Q: What is the target?

A: It is a group II intron maturase-specific domain-containing protein from Gammaproteobacteria, possibly just one domain of it.

Q: The target sequence is MKRTIESLNPRLRGWANYFGLGESKQAWEELDGWIRRRLRGLIWRQAKTRRRRTELLRKGGLTEERAWHSARNGHGPWWNAGASHMNHAFPKAFFDRLGLVSLASTARYLQRLA
The starting minibinder is DFEEELKEIYERYKEMIEELDKLIKEAKEKGDEKKAKKLEFLRRLIVILYNLVKILMSEDKKGGESKKILKAFKIPFDESEKILEKIKQ

Co-folded model of the target and the binder:
Amino acid sequence: MKRTIESLNPRLRGWANYFGLGESKQAWEELDGWIRRRLRGLIWRQAKTRRRRTELLRKGGLTEERAWHSARNGHGPWWNAGASHMNHAFPKAFFDRLGLVSLASTARYLQRLA
Amino acid sequence: DFEEELKEIYERYKEMIEELDKLIKEAKEKGDEKKAKKLEFLRRLIVILYNLVKILMSEDKKGGESKKILKAFKIPFDESEKILEKIKQ
Repeated sequence: MKRTIESLNPRLRGWANYFGLGESKQAWEELDGWIRRRLRGLIWRQAKTRRRRTELLRKGGLTEERAWHSARNGHGPWWNAGASHMNHAFPKAFFDRLGLVSLASTARYLQRLA
Repeated sequence: DFEEELKEIYERYKEMIEELDKLIKEAKEKGDEKKAKKLEFLRRLIVILYNLVKILMSEDKKGGESKKILKAFKIPFDESEKILEKIKQ
């Protein structure tokens, strides 16, 4: 156990030494995107019913017909969280307006201050 | 091994949070408000990362997205450590 942990530490520490700004930006943005998808999945799960899911999609700008069909697709919260209907209803701007903190922006700010 | 790498990242973030709590307390006791604010901001970032890794560890990851997300954690982990070391100096 201890030896395995010790052998992994040098690997982890060496990864970013050779990464460029584009790769760094992409990595942080991937995590930001994953957070938004997790939150959309929670929204889907908490709605619970087809009727409530139709309503939240309509409020998010989908037509009644598209909202109705999307709410009945039979897939789970994670699949729906990544689907076009949920991205349309709960885009990045929705979360930004709620004050969701961006990891990419936070990391960039701290890098300039350090 | 994916699970071992993830567990190591998780444990390291946990240690960083504990270290940050001590450093923040120390900076506030010395009246170094600029350092304390930098450390607090970093702590918020690390807590978010810690919780994301924790979620990833608890989920059944059968799609390629989980491996893509793990790759994305490696750079933020290393950069977070570098930021902490610079602030400590």
Where do they meet?

A: The binder's second and third helices lie against a largely helical target surface, which includes Trp28, Leu31, Trp34 and Leu110. All structures and binding effects here, however plausible, are computed rather than measured.

Q: The first trial is L45F. Binder Leu45, in helix 2, touches the target's Trp28, Leu103, Thr106, Ala107 and Leu110. Is the variant a poorer binder than the starting design?

A: Yes, it is predicted to be far poorer, with no reliable placement on the target. The larger ring may be hard to accommodate in this design.

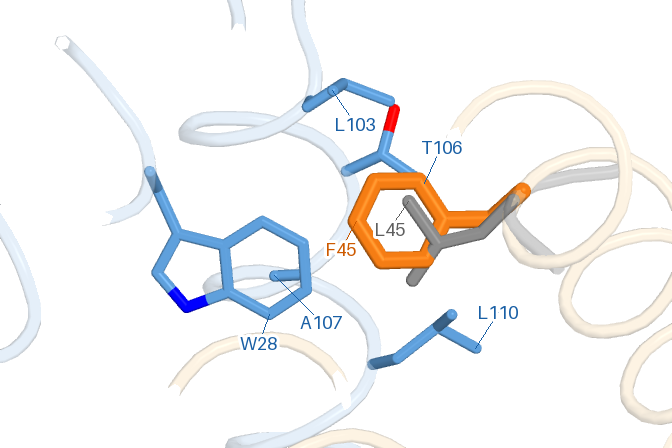
L45F is overlaid on the earlier pose, with the old side chain gray, the new one orange, and target residues including Trp28 and Leu110 blue. The close-ups each come from a single predicted structure, whose polar contacts are dashed; the discussion ignores those that don't recur across predictions.

Q: Binder Ile83, in helix 3, rests against the target's Leu110 and Gln111. What verdict would you give I83Q?

A: Unfavourable; predicted binding drops sharply, and the docking becomes uncertain. A polar amide is probably a poor cover for the target's leucine.

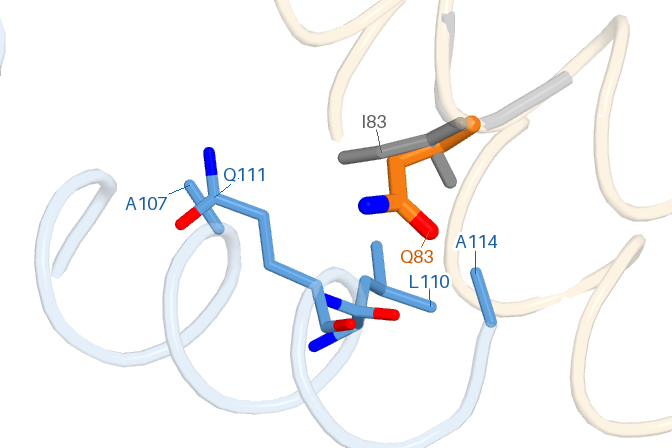
I83Q is overlaid near target Leu110 and Gln111.

Q: Binder Glu79, in helix 3, hydrogen-bonds to the target's Ser24, Trp28 and Gln111. What's the likely effect of E79W?

A: Likely a large loss in binding, with no dependable pose. Tryptophan is bulky and cannot accept hydrogen bonds as a carboxylate does, and either could matter.

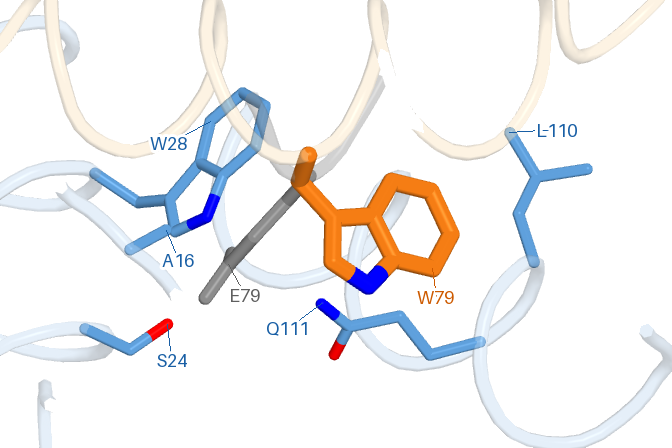
E79W is overlaid near target Ser24, Trp28 and Gln111.

Q: Binder Lys68, in helix 3, forms a salt bridge with the target's Glu30. Does K68R compromise binding?

A: No, it roughly matches the start in the predictions and is not kept. Arginine preserves the bridge, so either positive side chain seems to serve. Binder Ala72 trades target Leu31 for Glu30, and binder Glu65 loses its salt bridge to target Arg37.

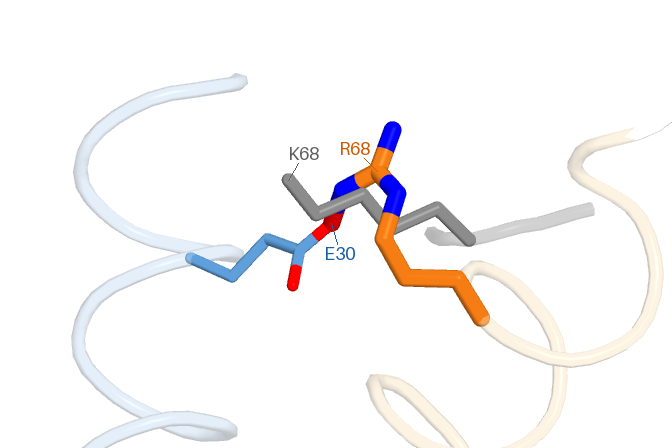
K68R is shown with target Glu30.

Q: Binder Tyr10, in helix 1, has no lasting contact with the target. Is the Y10F variant a poorer binder?

A: Yes, far poorer by prediction, and its position is unresolved. The contacts don't explain this, though the hydroxyl might support the binder's own fold.

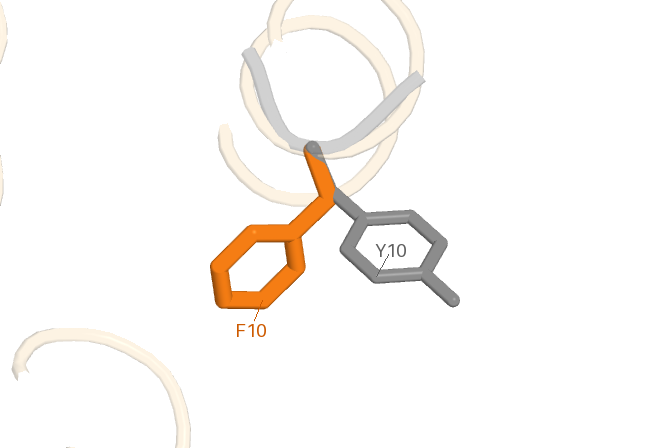
Y10F is overlaid, with no target residue close enough to draw.

Q: Binder Arg12, also in helix 1, likewise makes no consistent target contact. What verdict would you give R12E?

A: Unfavourable; computed binding falls steeply, and no convincing complex emerges. No lost contact accounts for it, but reversing the charge could disturb interactions within the binder.

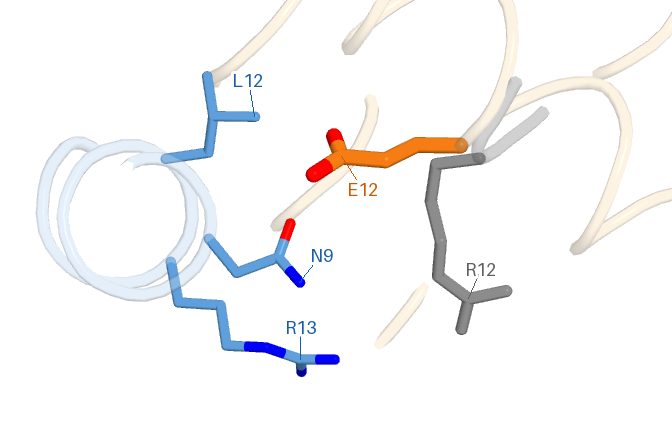
R12E is overlaid near target Asn9, Leu12 and Arg13.

Q: Binder Ala72, in helix 3, sits against the target's Leu31. What's the likely effect of A72E?

A: Likely a heavy loss in binding, with the pose left in doubt. Glutamate would bring a longer, charged side chain up to that leucine and near the target's acidic Glu30.

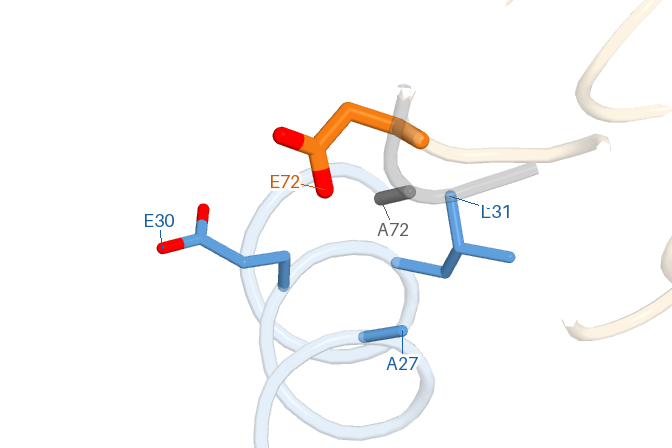
A72E is overlaid near target Ala27, Glu30 and Leu31.

Q: Binder Ile75, in helix 3, touches the target's Phe19, Glu23, Ser24 and Ala27. Does I75E compromise binding?

A: Yes, severely in the predictions, which no longer place the binder reliably. Glutamate presumably gives up nonpolar contact and may be repelled by target Glu23.

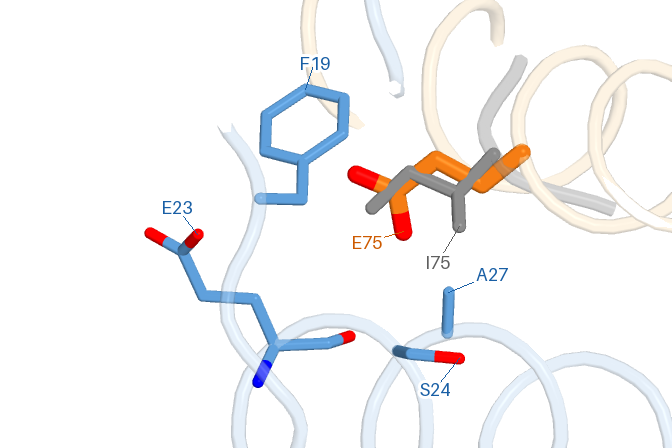
I75E is overlaid near target Phe19, Glu23, Ser24 and Ala27.

Q: Binder Ser58, in helix 2, has no persistent partner on the target. Is the S58K variant a poorer binder?

A: No, it is predicted to bind better and becomes the best design so far. Lys58 has no steady partner either, but the pose shifts. Binder Leu52 gains target Leu31, and binder Lys68 gains target Trp34. Binder Ile55, Glu65 and Ala72 lose target Trp34, Arg37 and Leu31, respectively. The benefit seems indirect, perhaps because lysine favours a helix more than serine does.

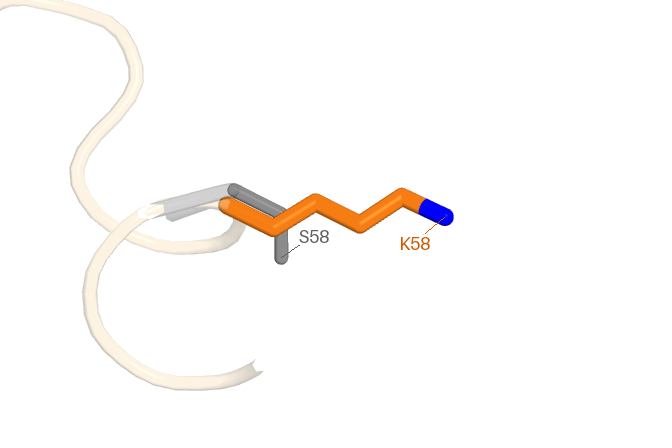
S58K is shown in the new pose, with no target residue close enough to draw.

Q: With S58K in place, binder Glu65, in helix 3, only grazes the target's Trp34 and Trp78. What verdict would you give E65T?

A: Unfavourable; predicted binding goes far down, and the docking is unsettled. Such faint contacts hardly explain it, although the negative charge near target Arg37 might matter.

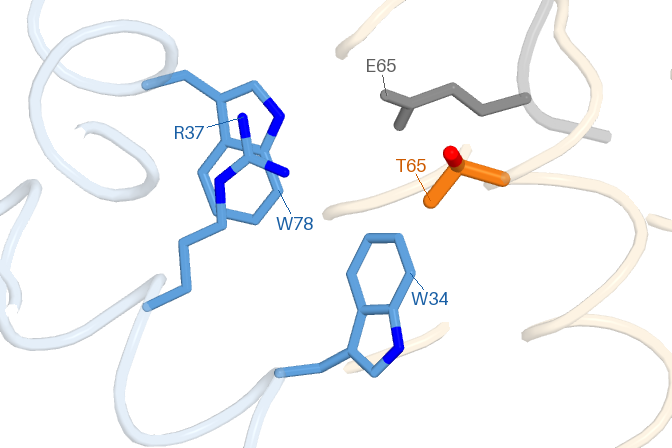
E65T is overlaid near target Trp34, Arg37 and Trp78.

Q: Binder Leu52, in helix 2, lies against the target's Leu31 and Ile35. What's the likely effect of L52E?

A: Likely a major loss in binding, with no trustworthy pose. Burying a carboxylate against those hydrocarbon side chains would probably be costly.

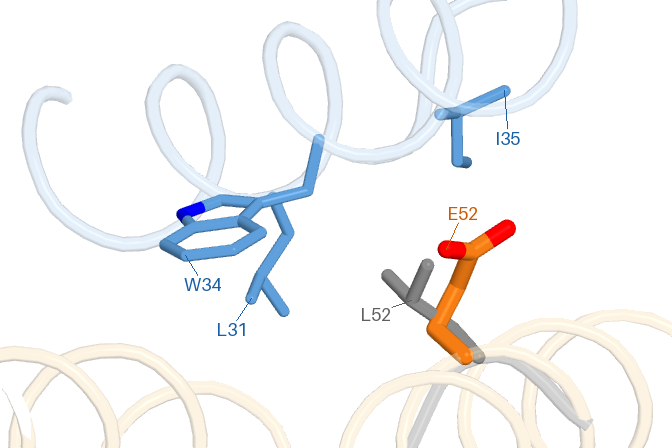
L52E is overlaid near target Leu31, Trp34 and Ile35.

Q: Back at binder Glu65, which brushes the target's Trp34 and Trp78, does E65A compromise binding relative to the best design so far?

A: Yes, greatly by prediction, and the placement is again uncertain. Alanine suits helices, so threonine's weak helix preference cannot explain both results. Both mutations remove the charge and shorten the side chain, which are likelier causes.

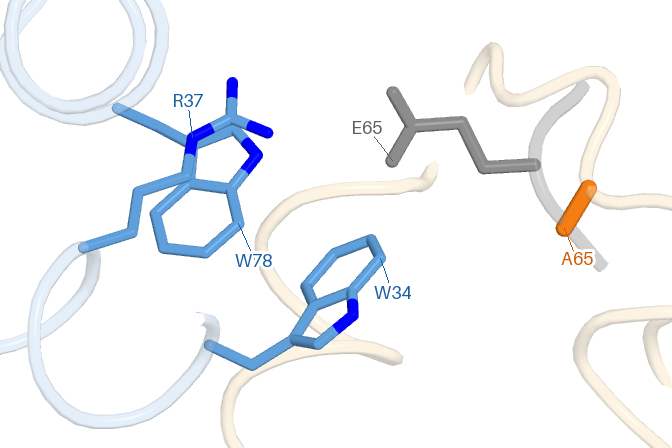
E65A is overlaid near target Trp34, Arg37 and Trp78.

Q: Binder Ile55, in helix 2, touches the target's Arg38. Is the I55W variant a poorer binder?

A: Yes, it is predicted to be much poorer and finds no clear seat. Tryptophan can stack against arginine, but here it may simply be too large.

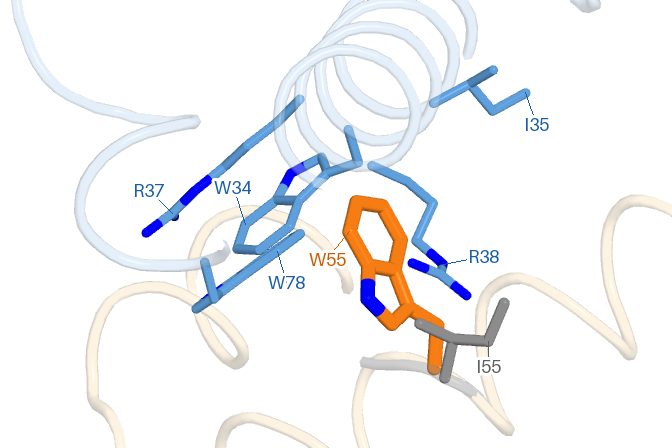
I55W is overlaid near target Trp34 and Arg38.

Q: Binder Phe73, in helix 3, contacts the target's Leu31. What verdict would you give F73Y?

A: Unfavourable; modelled binding drops a long way, with no reliable complex. The added hydroxyl may be cramped or lack a partner in these nonpolar surroundings.

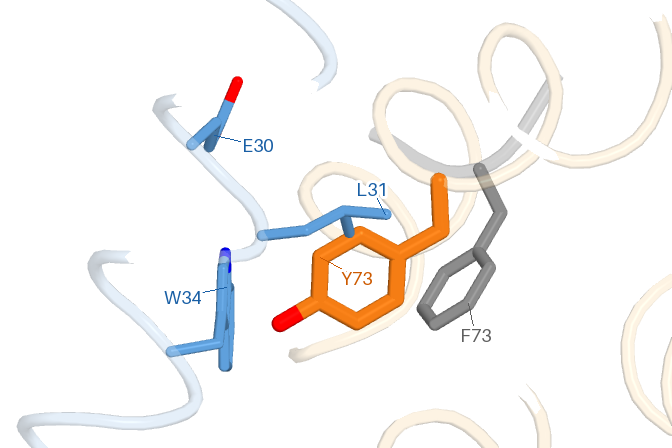
F73Y is overlaid near target Glu30, Leu31 and Trp34.

Q: Binder Pro76, in helix 3, meets the target's Ala27, Trp28 and Leu31. What's the likely effect of P76A?

A: Likely a gain in binding, making S58K/P76A the best design so far. Ala76 keeps only target Trp28, and the pose shifts. Binder Ile55 regains target Trp34, binder Glu65 bridges to target Arg37 again, and binder Ile69 reaches target Glu30. Binder Ile48, Leu52 and Lys68 lose target Leu103, Leu31 and Trp34, respectively. Alanine restores a backbone hydrogen-bond donor that proline lacks, so a more regular helix may outweigh the lost contacts.

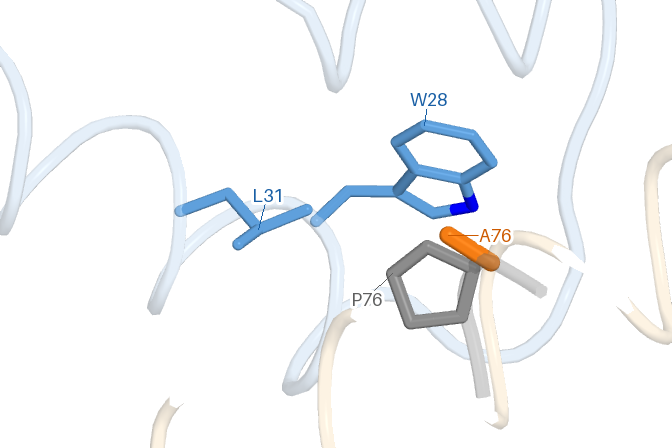
P76A is shown in the new pose with target Trp28 and Leu31.

Q: Binder Phe73 now touches the target's Leu31 and Trp34. Does F73M compromise binding?

A: No, it about matches the best design so far in the predictions and is not carried forward. Met73 retains target Leu31 but not Trp34, and binder Ile69 loses target Glu30. Together with F73Y, this suggests that nonpolar character matters more here than an aromatic ring.

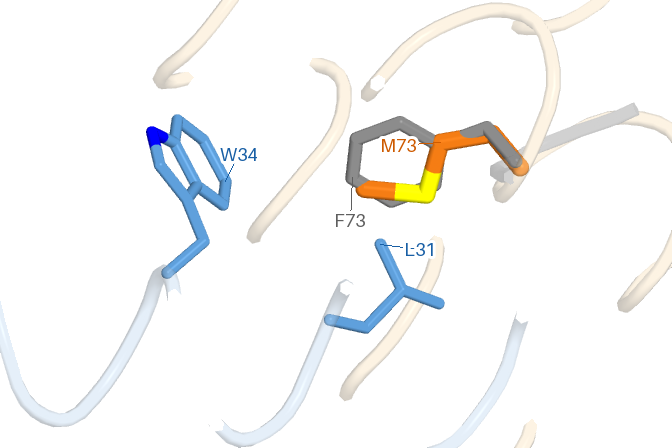
F73M is shown with target Leu31 and Trp34.

Q: In S58K/P76A, binder Leu45 touches the target's Trp28, Thr106 and Leu110. Is the L45F variant a poorer binder than this design?

A: No, it is predicted to bind better and is kept. Phe45 holds those contacts and adds target Leu103 and Ala107, while binder Leu49 also reaches Leu103. The same mutation fares far worse in the starting design, so the shifted pose plausibly leaves room for the ring. Whether that takes S58K, P76A or both is unknown.

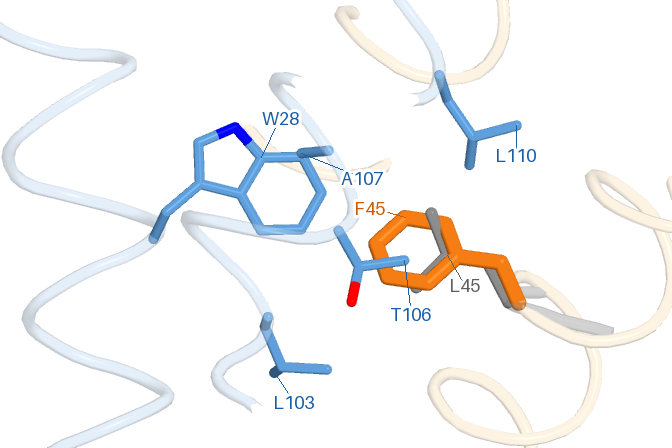
L45F is shown in the new pose with target Trp28, Leu103, Thr106, Ala107 and Leu110.

Q: Which design is best overall?

A: L45F/S58K/P76A, which is predicted to bind far better than the start, with a confidently modelled interface.
Its sequence is DFEEELKEIYERYKEMIEELDKLIKEAKEKGDEKKAKKLEFLRRFIVILYNLVKILMKEDKKGGESKKILKAFKIAFDESEKILEKIKQ

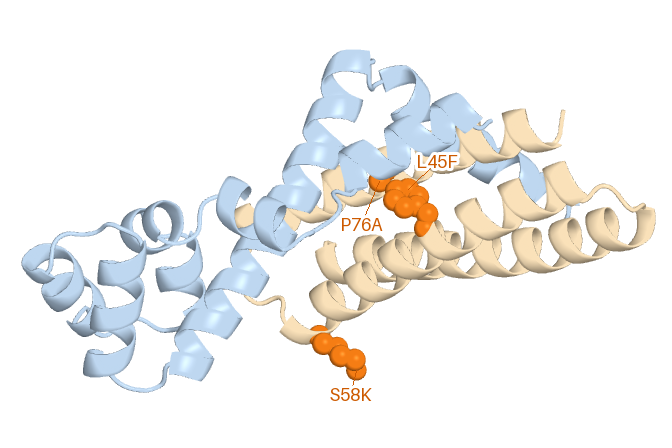
The final complex shows the target in pale blue, the binder in pale orange and the mutated side chains as orange spheres.

Q: What does this target want from a binder?

A: The predictions favour a nonpolar face with polar edges. Binder Phe41, Leu42, Phe45, Leu49 and Ile83 cover the target patch around Trp28, Leu103 and Leu110. Binder Leu52, Ile55, Leu56, Ile69 and Phe73 gather around target Trp34, with methionine also acceptable at 73, while binder Ile75 covers target Ser24 and Ala27.

At the edges, binder Glu79 hydrogen-bonds to target Gln111, binder Glu59 pairs with target Arg38, and binder Lys38 bonds to the backbone of target Leu113. Lysine or arginine suits binder position 68, beside target Glu30.

Elsewhere in the binder, the predictions favour alanine at 72 and 76, lysine at 58, and keeping Tyr10, Arg12 and Glu65 despite their sparse contacts. They disfavour glutamate at 52, 72 or 75, glutamine at 83, tyrosine at 73, and tryptophan at 55 or 79. Phenylalanine at 45 is favoured only with the other two mutations present, so the best size for a side chain can depend on the rest of the design.